The target is the UV excision repair protein RAD23-like from Acipenser.

Target sequence: MTSTDTSVVIQVTIRTFDGKSRPMDIDTTDTVFNVTTIMSKQIERKPEDLMMVFDGCILEDEKRIQDCGIRRGSQVNLIQRYKNHKPSSLKRQNSYLMR

Starting binder: DIELIKILERLYILARQIWLHILEIFENGKNATPDSRRILLEYVHFGRDEYEYYYEKYIEALQ

Predicted complex (target, then binder):
Amino acid sequence: MTSTDTSVVIQVTIRTFDGKSRPMDIDTTDTVFNVTTIMSKQIERKPEDLMMVFDGCILEDEKRIQDCGIRRGSQVNLIQRYKNHKPSSLKRQNSYLMR
Amino acid sequence: DIELIKILERLYILARQIWLHILEIFENGKNATPDSRRILLEYVHFGRDEYEYYYEKYIEALQ
């Protein structure tokens, strides 16, 4: 199904694991991946290491913001993917957590 | 070792923040899809384990 929606810029709040909430102006026709990528640069993380979560749902990278139920004033969470859920060496864990 | 203590302190505090953030997301997302709830629950458990691991190491380093 092709989209015919007109681009609209909305402001949302992105909450990250460091406890900060950042306002962000996003185009509703942008993809989750594009928004994640912009945010990844601000928090110095790789976009593939992040997940966007809204209303308890993990958002798929290819979805458009408008198709996720995100609207003006929405709070969206950006969380770190756990690549290894077992305890590992301090150095490896440190690098993962401290980025 | 004072440097080790400082590193572990930063790590357990950060791990705790990450864990509690994911827990909040999971608890508030009661209408989420089963797949999202399953993955987030795994993250809650892993985040708790990460916090507990670094907190224990921090306490050991103080002693």

Every structure and binding outcome here is a computed prediction, and none has been measured.

The first design puts tyrosine in place of the binder's Phe26, a first-helix residue with no steady target contact. With this mutation, predicted affinity is about unchanged. The tyrosine makes no steady contact either, so its hydroxyl presumably has little to add. The starting binder remains the running best.

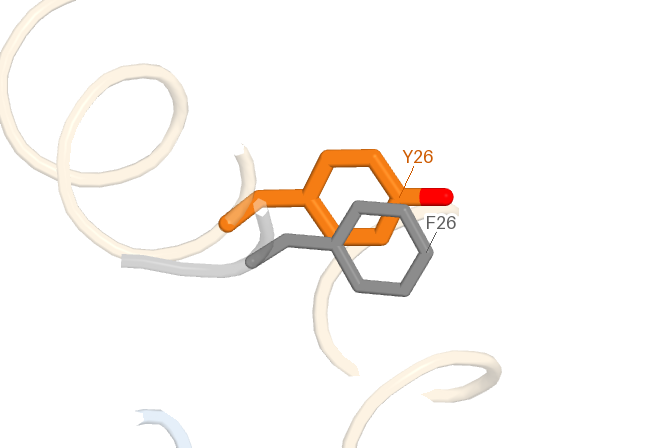
Tyrosine in place of Phe26, with the old side chain gray and the new one orange; target residues, blue in these close-ups, are too distant to appear. The close-ups each come from a single predicted structure, whose polar contacts are dashed; some don't hold up in repeat predictions, and the text doesn't count them.

The next design has asparagine in place of Glu24, glutamine in place of Tyr43 and methionine in place of Phe46. On the target, Glu24 forms a salt bridge with Arg15, Tyr43 rests against Met51, Arg81 and Tyr82 while hydrogen bonding to the Tyr82 backbone, and Phe46 meets Tyr82, His85 and Lys86. This binder likely ranks far below the running best. It has no reliable docking position. Losing a charge and two rings together may be too much, though no single mutation can be blamed.

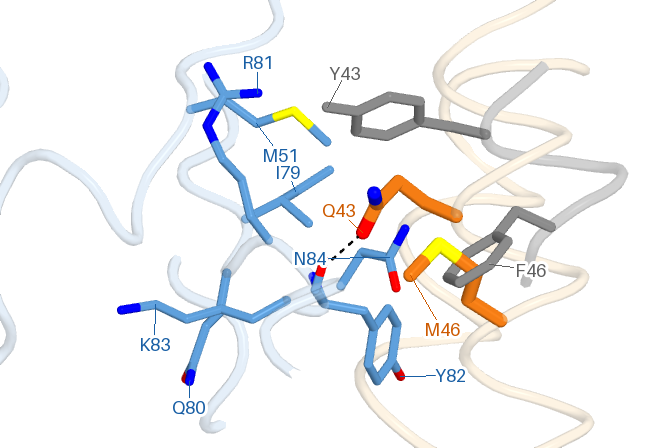
Glutamine at 43 and methionine at 46, near the target's Met51, Arg81 and Tyr82.

Methionine in place of Gln17 comes with proline in place of Ile18 and leucine in place of Tyr53. Ile18 leans on the target's Phe17, while Gln17 only grazes its Phe17 and Asp18, and Tyr53 its Pro87 and Ser88. The predicted binding call is a large loss. The complex is too uncertain to read. Proline is a natural suspect because it disrupts helices, but it is not tested alone.

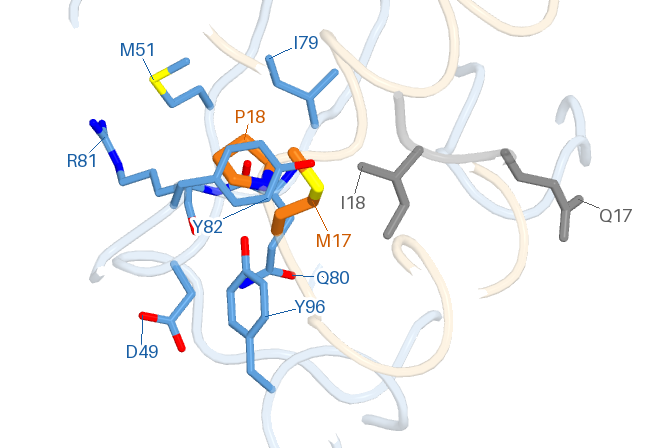
Proline at 18 and methionine at 17, overlaid on the earlier pose near the target's Ile79, Gln80 and Tyr82.

Asparagine goes in place of Gly47, which sits in the second helix and brushes the target's Tyr82. Modelled binding comes out far weaker than for the running best. No clear pose emerges. Glycine's lack of a side chain may be what leaves room for the target's ring.

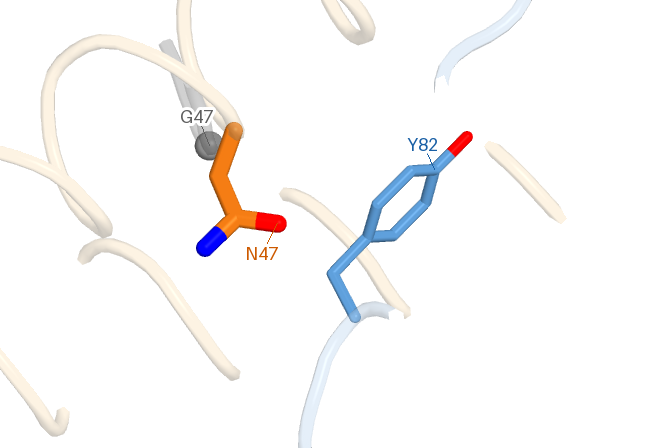
Asparagine in place of Gly47, beside the target's Tyr82.

Another design uses glutamine in place of Glu24, valine in place of Phe46 and tryptophan in place of Glu50. The old residues respectively pair with the target's Arg15, cover its Tyr82, His85 and Lys86, and hydrogen bond to its Gln93. Once these are in the sequence, expected affinity is much lower. The binder's placement is uncertain. A lost salt bridge, valine's poor fit to helices and tryptophan's bulk could each contribute.

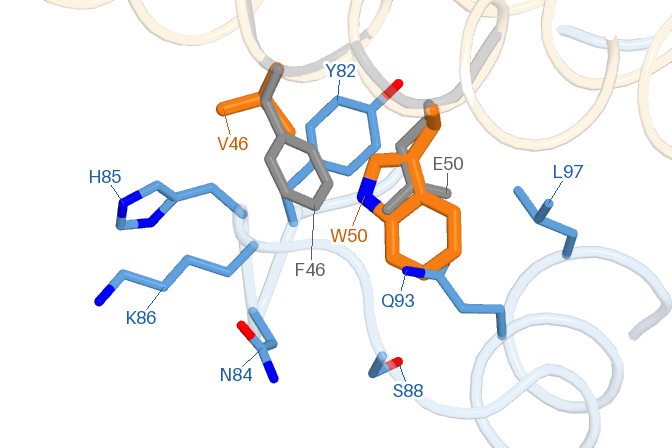
Tryptophan at 50 and valine at 46, overlaid on the earlier pose near the target's Tyr82, His85 and Gln93.

Histidine alone goes in place of Gln17, which lightly touches the target's Phe17 and Asp18. The binder is predicted to rank far below the running best. It lacks a dependable pose, and such faint original contacts do not explain so large a drop.

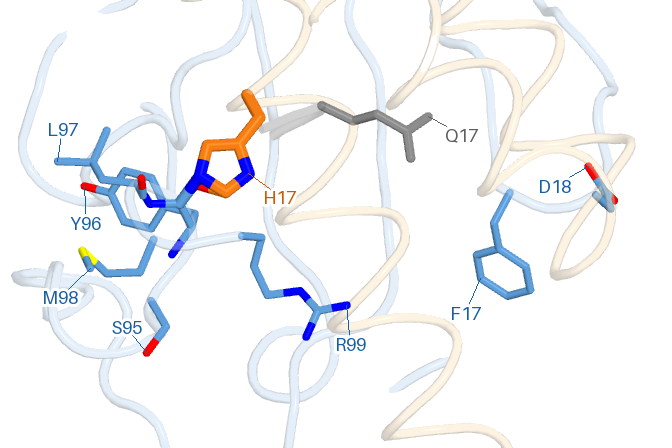
Histidine in place of Gln17, near the target's Phe17, Asp18 and Leu97.

Next is methionine in place of His21, whose ring lies against the target's Arg15, Thr16, Phe17 and Asn77 and hydrogen bonds to Asn77. The computed call for binding is a loss. The binder adopts a different pose, with methionine touching the target's Val53, Asn77 and Ile79 and the hydrogen bond gone. A flexible chain may locate this helix less well than a flat ring.

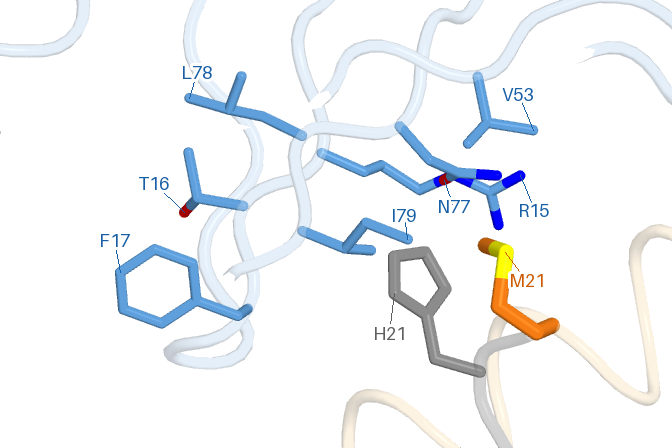
Methionine in place of His21, among the target's Arg15, Phe17, Val53, Asn77 and Ile79.

One helical turn along, phenylalanine goes in place of Ile25, which sits against the target's Val53 and Asn77. Predicted binding comes out far weaker than for the running best. No trustworthy complex forms in the model, suggesting that the ring is too large for the space over these target strands.

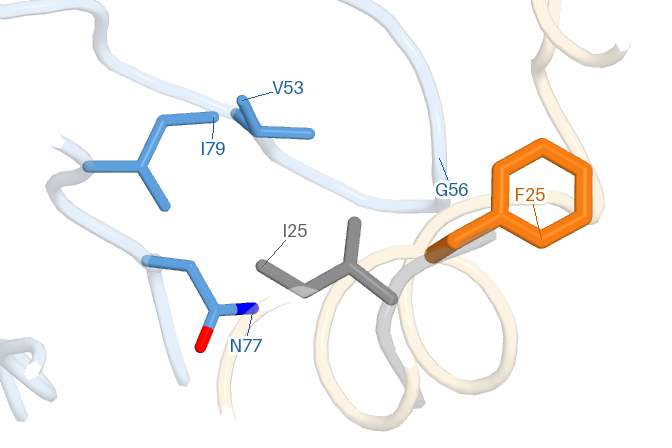
Phenylalanine in place of Ile25, overlaid on the earlier pose by the target's Val53, Asn77 and Ile79.

Glutamate in place of Ile7 joins glutamine in place of Tyr43 and leucine in place of Phe46. Ile7 has no steady target contact, while the two rings share the target's Tyr82 and its neighbors. With these mutations, expected affinity is lower. The pose shifts, and Glu7 also has no steady partner. Gln43 keeps the hydrogen bond to the target's Tyr82 backbone but loses its Met51, and Leu46 loses its Lys86. The binder gains some contacts elsewhere and sheds others, including His21's with the target's Arg15. The smaller side chains may seat the second helix less well.

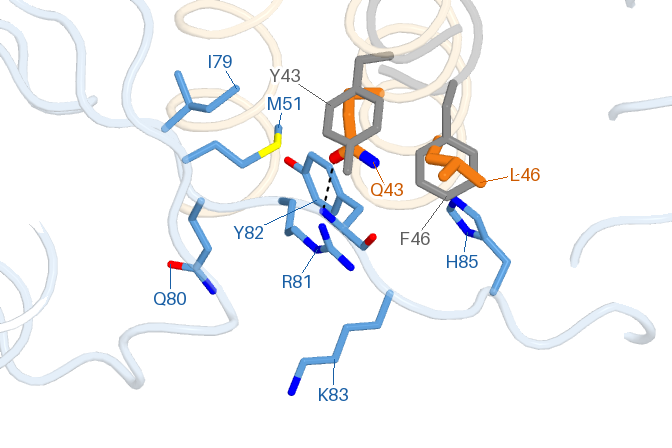
Glutamine at 43 and leucine at 46, near the target's Arg81, Tyr82 and His85.

Asparagine now goes in place of Tyr43, the binder's link to the target's Met51, Arg81 and Tyr82. This design likely ranks far below the running best as a binder. Its docking is unresolved. Asparagine may be too short to reach the target's Tyr82 backbone, as both tyrosine and glutamine can.

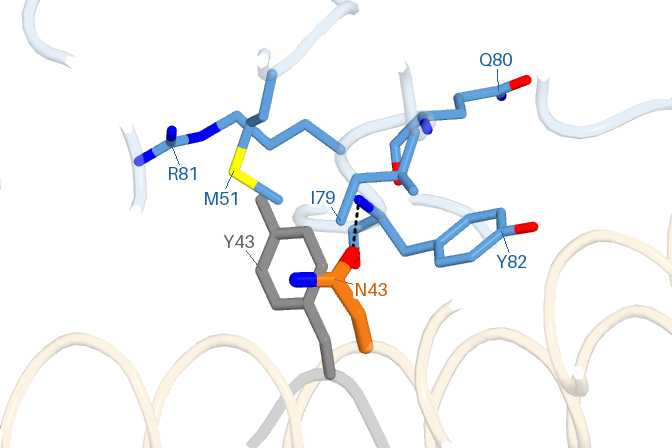
Asparagine in place of Tyr43, near the target's Met51, Arg81 and Tyr82.

Then comes valine in place of Ile25, again over the target's Val53 and Asn77. The predicted binding call is a gain. Valine keeps both contacts. The binder's Ile18 now reaches the target's Gln80, His21 reaches Ile79 and Asn31 hydrogen bonds to Asp55, although His21 loses Arg15 and Tyr54 loses Gln93. Removing one carbon seems to let the binder settle more snugly, consistent with the result for bulky phenylalanine. This design becomes the running best.

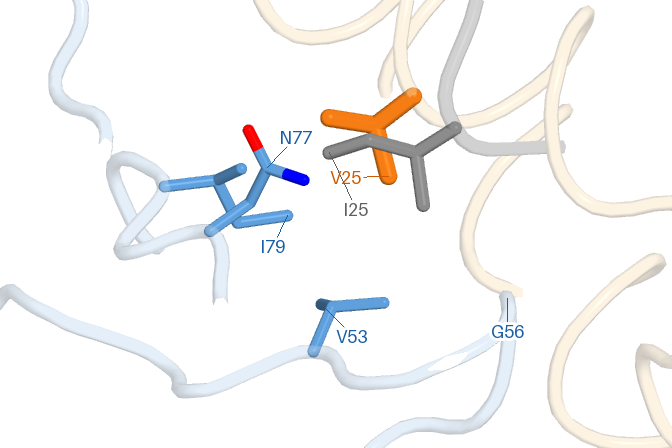
Valine in place of Ile25, beside the target's Val53, Asn77 and Ile79.

With Val25 carried forward, glutamate goes in place of Leu14, phenylalanine in place of His21 and glutamine in place of Tyr43. On the target, Leu14 touches Phe17 and Leu97, while His21 meets Thr16, Phe17 and Ile79 and hydrogen bonds to Asn77 and the Phe17 backbone. Tyr43 spans the target's Met51, Arg81, Tyr82 and His85. Modelled binding comes out stronger than for the running best.

Glu14 stays against the target's Phe17 and adds a salt bridge with its Arg45. Phe21 gives up the hydrogen bonds but covers the target's Arg15, Thr16, Phe17, Asn77 and Ile79, and Gln43 preserves the bond to its Tyr82 backbone. The charge pair and broader ring contact are plausible reasons, but credit cannot be divided. All three mutations enter the running best.

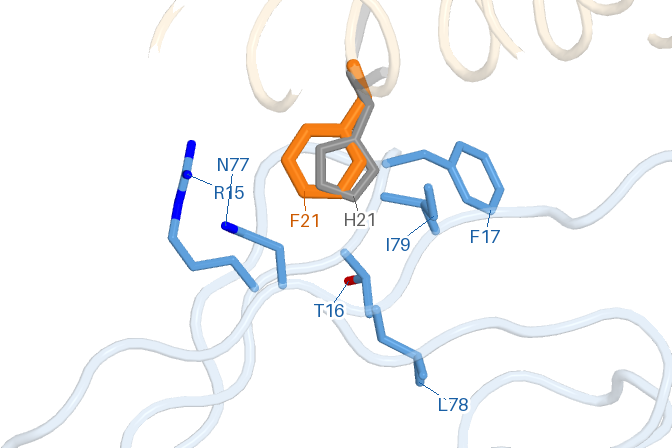
Phenylalanine in place of His21, among the target's Arg15, Thr16, Phe17, Asn77 and Ile79.

The following design has valine in place of Ile18, threonine in place of Asn31 and phenylalanine in place of Leu40. On the target, Ile18 touches Phe17, Gln80 and Tyr82, the loop residue Asn31 hydrogen bonds to Asp55, and Leu40 rests on Val53 and Ile58. Once these are in, predicted affinity is much lower. Val18 keeps the same partners, but Thr31 only skims the target's Asp55. Phe40 extends to the target's Ile79, while the binder's Ser36 loses Cys57. The missing hydrogen bond or crowding by the ring could be responsible.

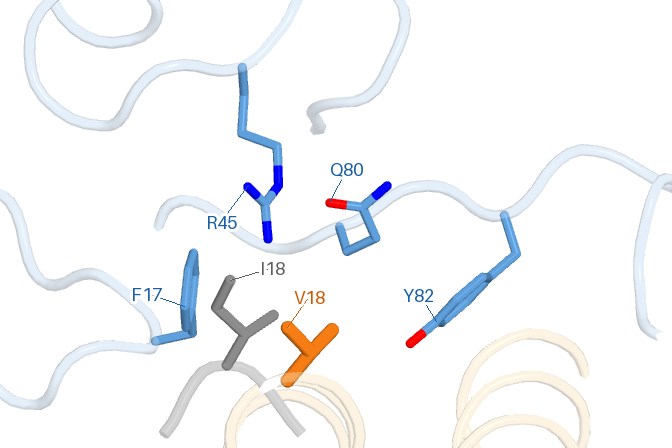
Valine in place of Ile18, near the target's Phe17, Gln80 and Tyr82.

Lysine in place of Glu14 accompanies methionine in place of Leu40 and alanine in place of Glu50. The old residues respectively meet the target's Phe17 and Arg45, Val53 and Ile58, and Tyr82. The binder is expected to rank below the running best. Lys14 brings positive charge close to the target's Arg45, Met40 trades the target's Val53 for Ile79, and Ala50 still touches its Tyr82. Repulsion replacing a salt bridge is a likely cost, apparently not offset by new contacts along the first helix, though it is not isolated.

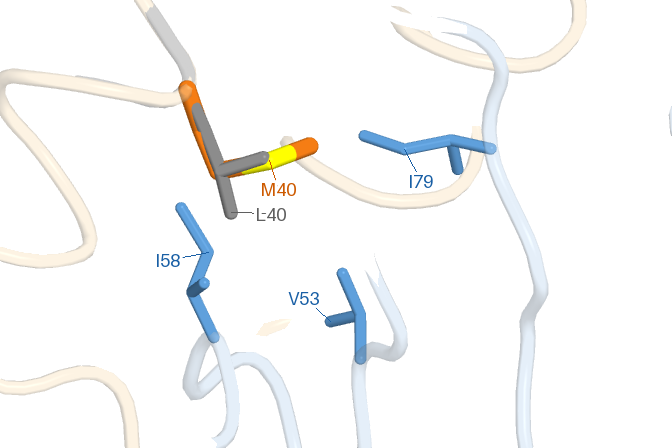
Methionine in place of Leu40, with the old binder overlaid on the new pose, near the target's Val53, Ile58 and Ile79.

Tyrosine in place of Phe21 comes with aspartate in place of Glu24 and isoleucine in place of Thr33. Phe21 fills the patch between the target's Phe17 and Asn77, Glu24 pairs with its Arg15, and Thr33 grazes its Cys57. The computed binding call is a large loss. Yet Tyr21 adds hydrogen bonds to the target's Asn77 and the backbones of Arg15 and Leu78, Asp24 keeps the salt bridge, and Ile33 rests against the target's Cys57. These contacts do not explain the result.

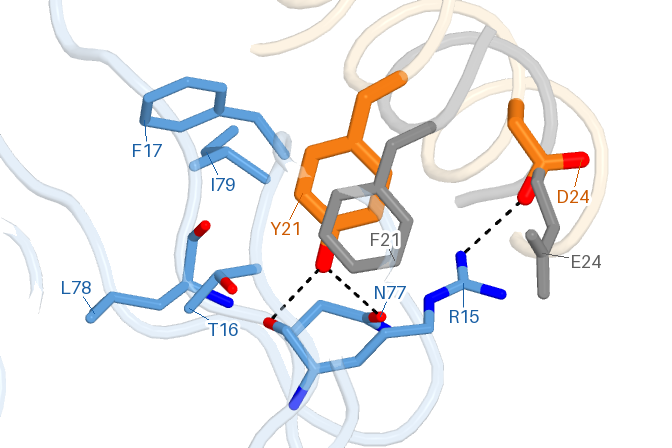
Tyrosine at 21 and aspartate at 24, near the target's Arg15, Asn77 and Leu78.

Tryptophan goes in place of Glu14, which touches the target's Phe17 and pairs with its Arg45. Predicted binding comes out far weaker than for the running best. The pose becomes unreliable. Since uncharged leucine was accommodated here, bulk probably matters as well as the lost charge.

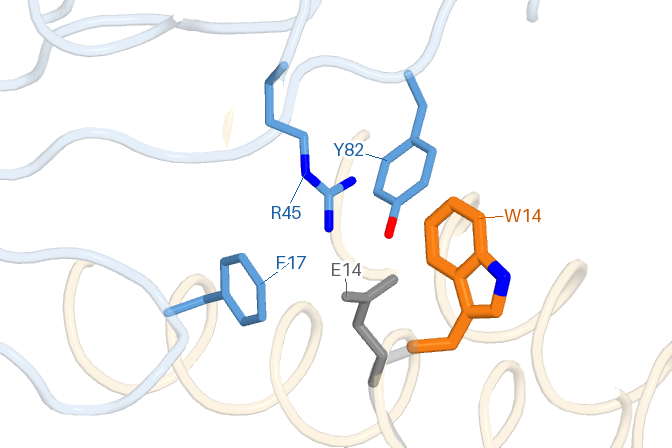
Tryptophan in place of Glu14, overlaid on the earlier pose near the target's Phe17, Arg45 and Tyr82.

Tyrosine goes in place of Glu24, the salt-bridge partner of the target's Arg15. With this mutation, expected affinity is about unchanged. The tyrosine lies against that arginine and hydrogen bonds to it, which may compensate for the missing charge. The running best keeps Glu24.

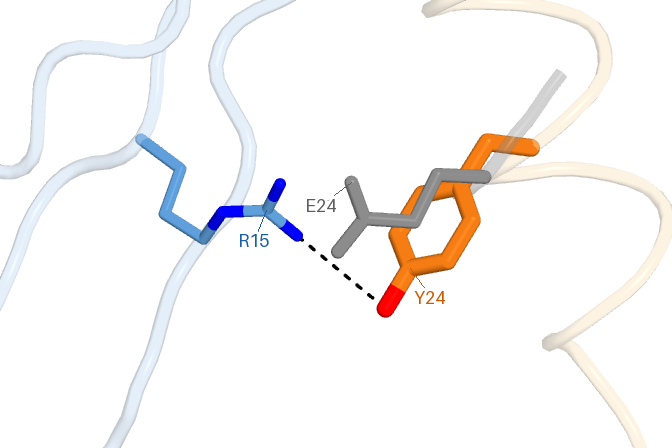
Tyrosine in place of Glu24, beside the target's Arg15.

The best design overall carries Glu14, Phe21, Val25 and Gln43. It has a confidently modelled interface and is predicted to bind far better than the starting binder.

Final binder: DIELIKILERLYIEARQIWLFILEVFENGKNATPDSRRILLEQVHFGRDEYEYYYEKYIEALQ

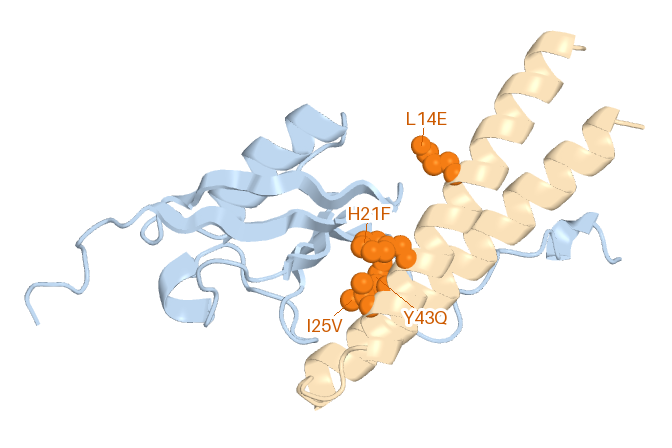
The final complex, with the target pale blue, the binder pale orange and the side chains that differ from the start as orange spheres.

The predictions favor a closely fitted nonpolar center on the binder's first helix. That means a ring at 21, with phenylalanine in the best design, over the target's Phe17, Asn77 and Ile79, and a small valine at 25 over its Val53, the only gain traced to a single mutation. The binder's Ile18, Ile22, Ile39 and Leu40 extend this surface. Around it, glutamate at 14 complements the target's Arg45, and glutamate or tyrosine at 24 suits its Arg15. Position 43 appears to need enough reach to hydrogen bond to the target's Tyr82 backbone, while the binder's Asn31 and Ser36 bond to the target's Asp55 and Ile58 backbone. Phe46 looks worth keeping, though it is only ever replaced alongside other residues.

The predictions disfavor large rings at binder positions 14 and 25, histidine at 17, methionine at 21 and asparagine at 43 or 47, where glycine may leave needed room. Lysine facing the target's Arg45 and proline within the first helix are also suspect, on less direct evidence.